Interviewer: An arginine on a strand of our target, the sulfurtransferase-like selenium metabolism protein YedF from Bacillota, sits in a site rich in acidic residues.

The target sequence is: MKNIIVINSDKMGSGDDDLGHKLMGAFLKKLWARRESPELVILYNSGVRLLSKENGYMDVMHGLDEKGVEIIACGTCIDAYDMRASMTTGRISNMEEIVDIMMKAKKVITI

The starting antibody Fv, numbered sequentially along each chain, is: VH: EVQLVQSGAEVKKPGSSVKVSCKASGGTFRSVMMSWVRQAPGQGLEWMGGILIRTGFPNYAQKFQGRVTITADESTSTAYMELSSLRSEDTAVYYCARFPTRVNADGNSWGQGTLVTVSS VL: NFMLTQPHSVSESPGKTVTISCTRSSGKIDYLQLYWYQQRPGSAPTTVIYRATILSSGVPDRFSGSIDSSSNSASLTISGLKTEDEADYYCQSYDDDKQSAVFGGGTKLTVL

Designer: Every structure and outcome here is predicted, not measured.

Interviewer: Might heavy Val103→Gln, in CDR-H3, be expected to bind more poorly?

Designer: Yes, poorer binding is expected. Valine rests against target Met87, Thr88 and Thr89 and shares a backbone hydrogen bond with Gly90. Glutamine only grazes this loop, which suggests a compact, nonpolar side chain fits better.

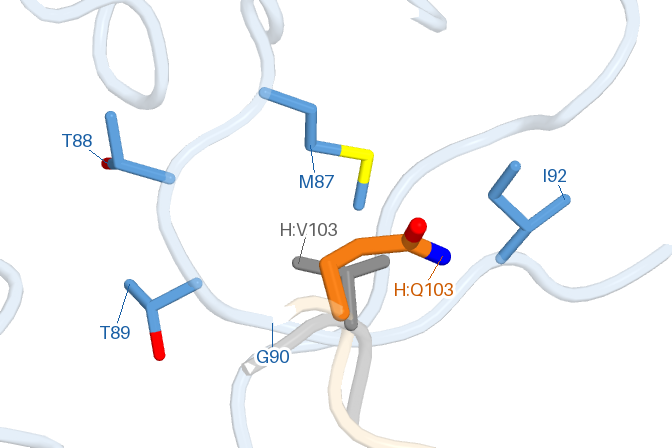
Heavy Val103→Gln near target Met87 to Gly90, with the old side chain gray, the new one orange and target residues blue. The close-ups each come from a single predicted structure, whose polar contacts are dashed; the description keeps to bonds found in a majority of the models.

Interviewer: Give me a call on heavy Asn104→Ser: keep, cut, or indifferent?

Designer: Cut; predicted binding worsens. Asparagine lies against target Thr89 and hydrogen-bonds to it. Serine, probably too short, makes no lasting contact.

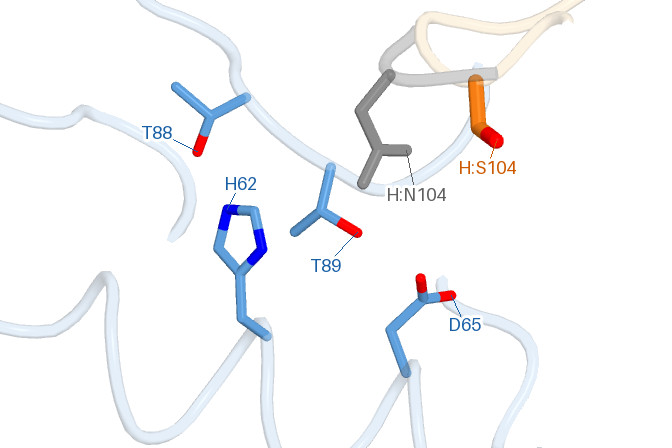
Heavy Asn104→Ser near target Asp65 and Thr89.

Interviewer: Is binding preserved, improved, or reduced following light Asp97→Asn, in CDR-L3?

Designer: Preserved, in the prediction. Both residues bond to target Asn94 through their backbone. A tie leaves the working design unchanged.

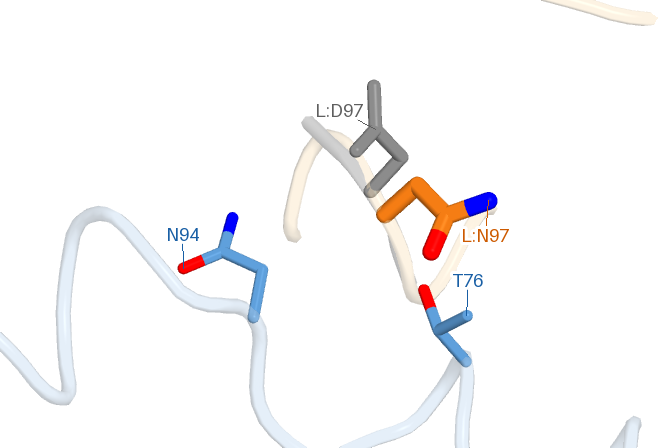
Light Asp97→Asn near target Thr76 and Asn94.

Interviewer: How would heavy Asn104→Tyr change the interaction?

Designer: It is predicted to weaken it. The ring leans on target Thr88, but the Thr89 contacts disappear. Both a smaller and a larger residue lose that hydrogen bond, so asparagine's particular reach seems to matter.

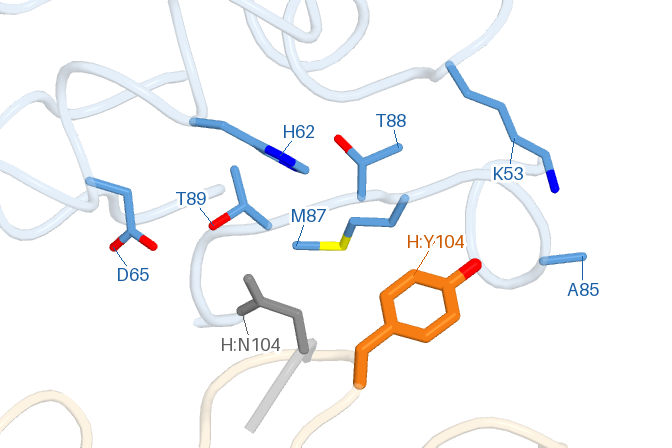
Heavy Asn104→Tyr near target Thr88 and Thr89.

Interviewer: Up, down, or flat: how does light Leu32→Asp, in CDR-L1, affect binding?

Designer: Flat, as modelled, so leucine stays. Leucine sits against target Arg84, which aspartate hardly reaches despite its opposite charge. Heavy-chain hydrogen bonds to target Gly68 and Glu70 appear, perhaps compensating.

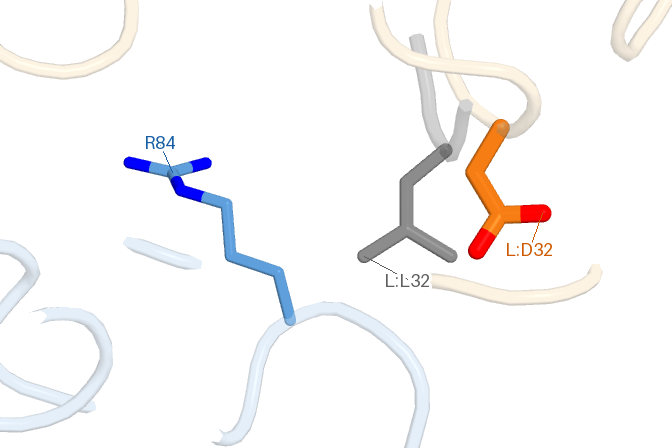
Light Leu32→Asp near target Arg84.

Interviewer: Might heavy Leu52→Phe, in CDR-H2, bind more poorly?

Designer: No; it is predicted to bind far better, and joins the working design. Both residues contact target Arg91, the strand arginine, but a flat ring may suit its guanidinium group better. CDR-H1 also engages: heavy Arg30 meets target Asp65 and Glu70, and the backbone of heavy Ser31 bonds to that glutamate.

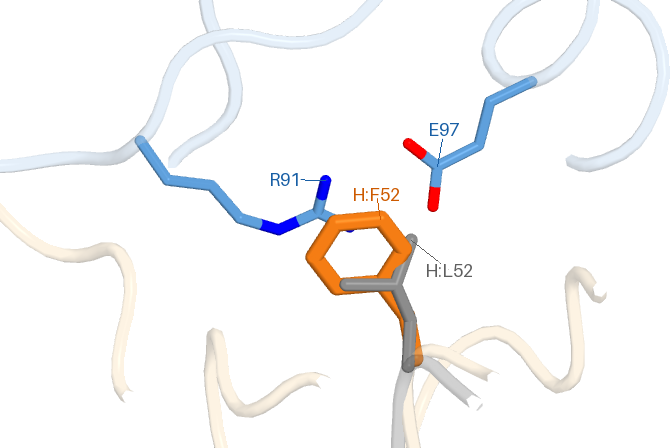
Heavy Leu52→Phe near target Arg91 and Glu97.

Interviewer: Keep, cut, or indifferent on light Asp30→Gly, in CDR-L1?

Designer: Indifferent; computed binding is flat, so aspartate stays. Its salt bridge to target Arg84 vanishes, but light Asp96 also pairs with that arginine, which may cushion the loss.

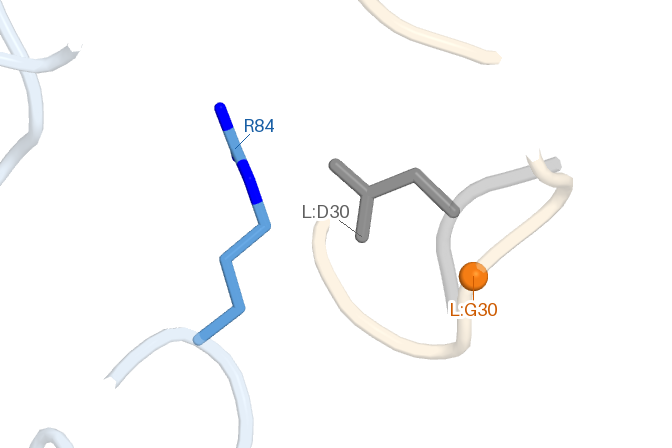
Light Asp30→Gly near target Arg84.

Interviewer: Is binding preserved, improved, or reduced after heavy Arg54→Glu, in CDR-H2?

Designer: Reduced, by prediction. Arginine hydrogen-bonds to the backbones of target Glu39 and Gly68. Glutamate finds a salt bridge with target Lys2 instead, but brings negative charge beside Glu70, and heavy Ser31 loses its hold there. Repulsion and lost bonds plausibly outweigh the new bridge.

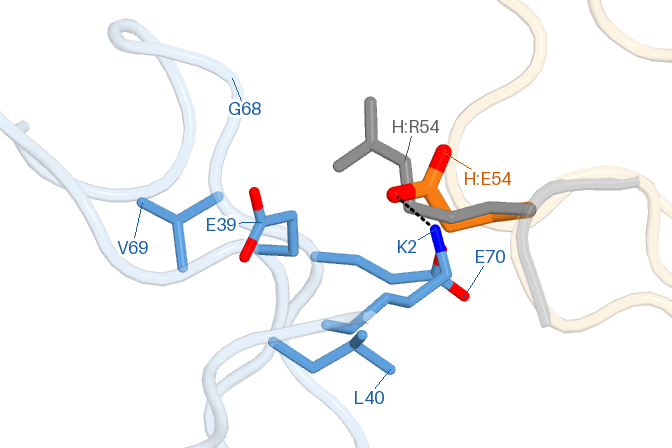
Heavy Arg54→Glu near target Lys2, Glu39, Gly68 and Glu70.

Interviewer: How would heavy Ser31→Gly alter the interaction?

Designer: It is expected to strengthen it, so glycine is carried forward. Serine's side-chain contacts with target Glu70 and Arg91 go, while the backbone bond to Glu70 survives. Heavy Arg54 now touches target Leu40, and heavy Asn104 bonds to target Asp65. Removing the side chain may let the neighbouring loops settle better.

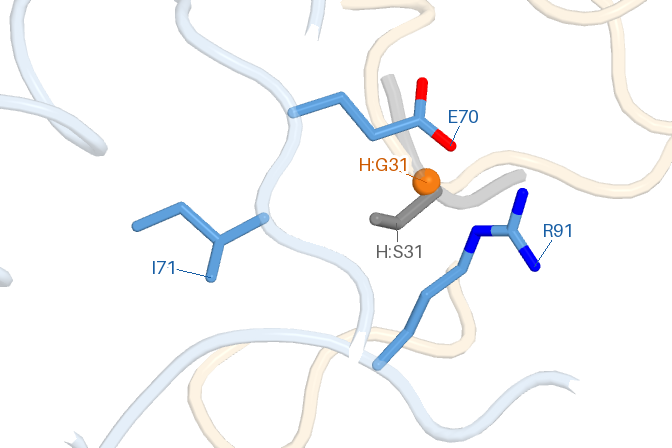
Heavy Ser31→Gly near target Glu70 and Arg91.

Interviewer: Up, down, or flat for heavy Gly31→Asp?

Designer: Sharply down, in the prediction. The backbone bond to target Glu70 gives way to two negative charges close together. Heavy Arg30 also loses its salt bridge and other contacts with target Asp65, so repulsion may be dislodging the loop.

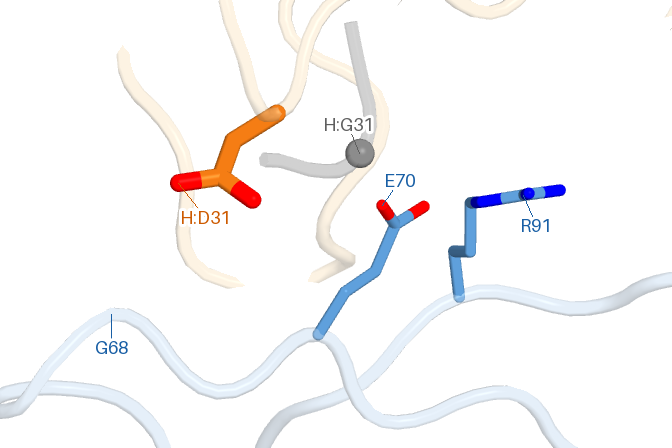
Heavy Gly31→Asp near target Gly68, Glu70 and Arg91.

Interviewer: Might light Asp30→Gly bind more poorly in the present working design?

Designer: No; similar binding is expected again, and the change is set aside. The bridge to target Arg84 goes, while light Gln99 gains a hydrogen bond to target Ser93.

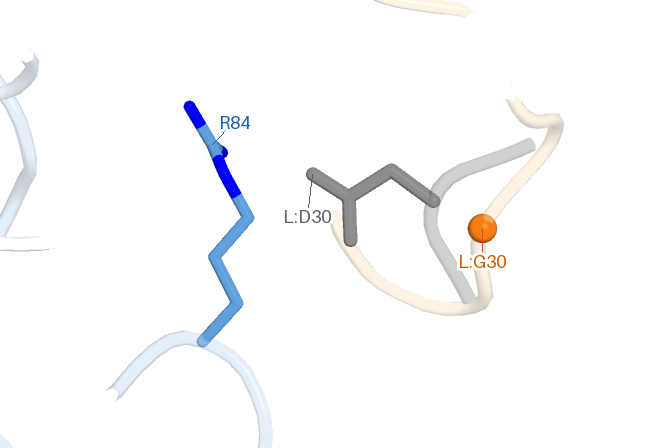
Light Asp30→Gly beside target Arg84.

Interviewer: Your call on the reverse step, heavy Phe52→Leu: keep, cut, or indifferent?

Designer: Cut; modelled binding worsens. Leucine still touches target Arg91, but heavy Arg54 leaves target Leu40, though heavy Arg30 picks up target Val69. The ring appears useful with either serine or glycine at heavy position 31.

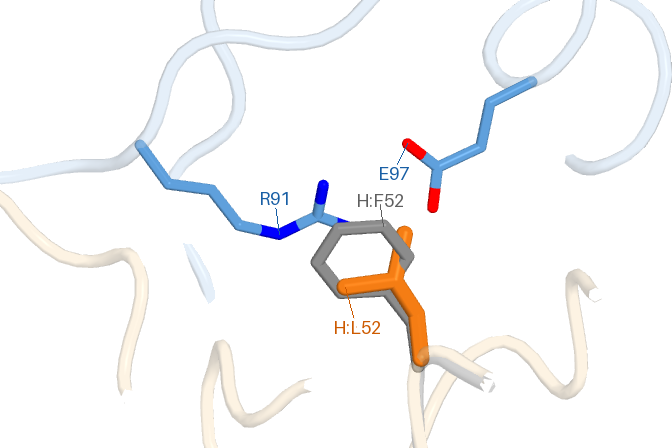
Heavy Phe52→Leu near target Arg91 and Glu97.

Interviewer: Is binding preserved, improved, or reduced if light Leu32→Asp is made now?

Designer: Reduced, as computed. Leucine only brushes target Arg84, and aspartate holds no stable contact. The losses lie in CDR-H3, where heavy Thr101, Arg102 and Asn104 let go of target Arg91, Gly90 and Asp65, respectively. The effect looks indirect, and it shows that a change neutral in one design can be costly in another.

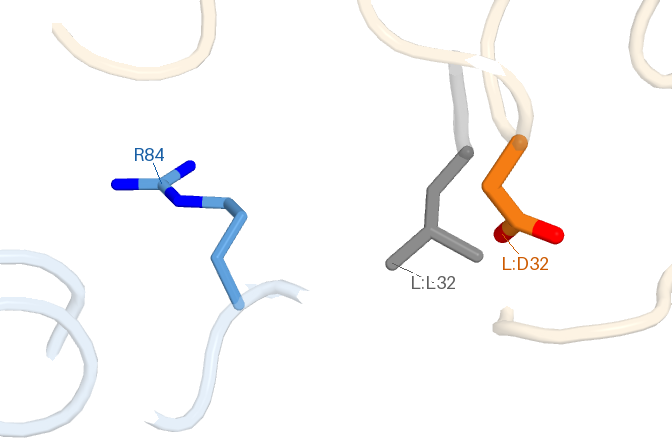
Light Leu32→Asp beside target Arg84.

Interviewer: How would heavy Phe57→Arg, in CDR-H2, change the interaction?

Designer: It would weaken it, by prediction. Phenylalanine lies across target Glu96, Glu97 and Asp100 on a helix. Arginine forms a salt bridge with Glu96 but gives up Asp100, and heavy Thr55 loses its hydrogen bond to target Glu97. Even on this acidic surface, the ring's fit seems worth more than an opposite charge.

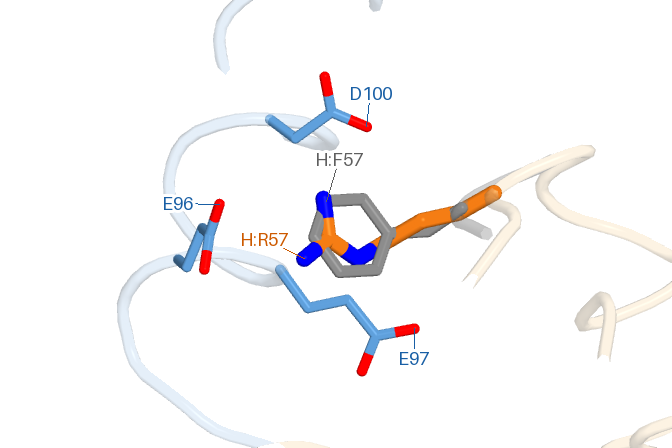
Heavy Phe57→Arg near target Glu96, Glu97 and Asp100.

Interviewer: Up, down, or flat for light Asp97→His?

Designer: Flat, as predicted, so aspartate remains. Histidine keeps the backbone bond to target Asn94, as asparagine does, which probably explains the tolerance.

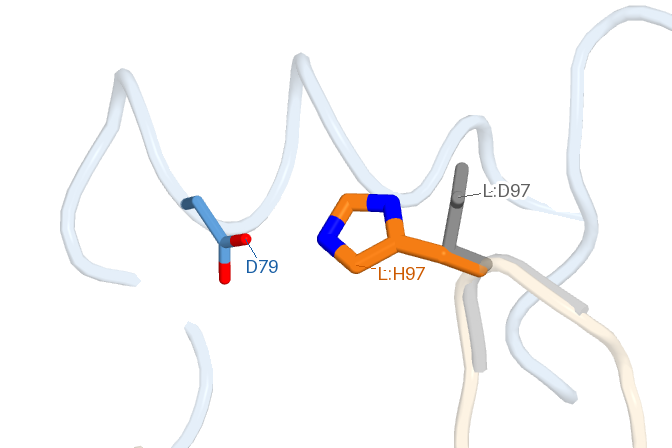
Light Asp97→His near target Asp79.

Interviewer: Which design comes out best overall?

Designer: Heavy Ser31→Gly/Leu52→Phe, with a confidently modelled interface and far better predicted binding than the start.

Its sequence is: VH: EVQLVQSGAEVKKPGSSVKVSCKASGGTFRGVMMSWVRQAPGQGLEWMGGIFIRTGFPNYAQKFQGRVTITADESTSTAYMELSSLRSEDTAVYYCARFPTRVNADGNSWGQGTLVTVSS VL: NFMLTQPHSVSESPGKTVTISCTRSSGKIDYLQLYWYQQRPGSAPTTVIYRATILSSGVPDRFSGSIDSSSNSASLTISGLKTEDEADYYCQSYDDDKQSAVFGGGTKLTVL

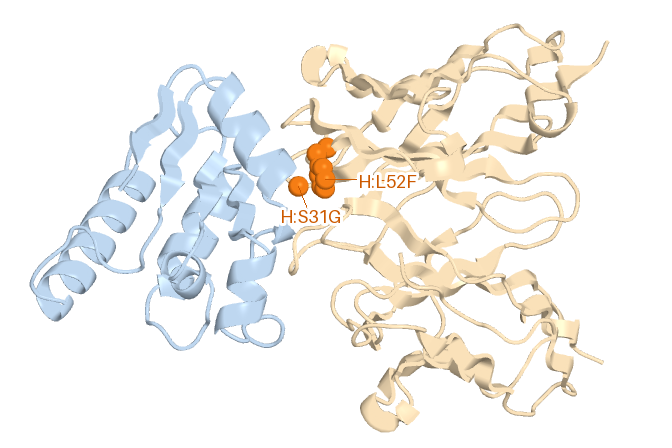
The final complex, target pale blue and binder pale orange, with orange spheres marking heavy Ser31→Gly/Leu52→Phe.

Interviewer: What does this target want from a binder?

Designer: The predictions favor an interface carried mainly by the heavy chain. They prefer aromatic rings at heavy 52, against target Arg91, and heavy 57, across the acidic helix. Compact heavy Val103 and hydrogen-bonding heavy Asn104 suit the loop around target Thr89. Near target Glu70, they favor glycine at heavy 31 and arginine at heavy 54, with heavy Arg30 reaching target Asp65.

Light positions 30 and 97 tolerate the changes tried. The predictions argue against acids at heavy 31 and 54, aspartate at light 32 in the final design, and trading a well-fitted side chain for a new salt bridge.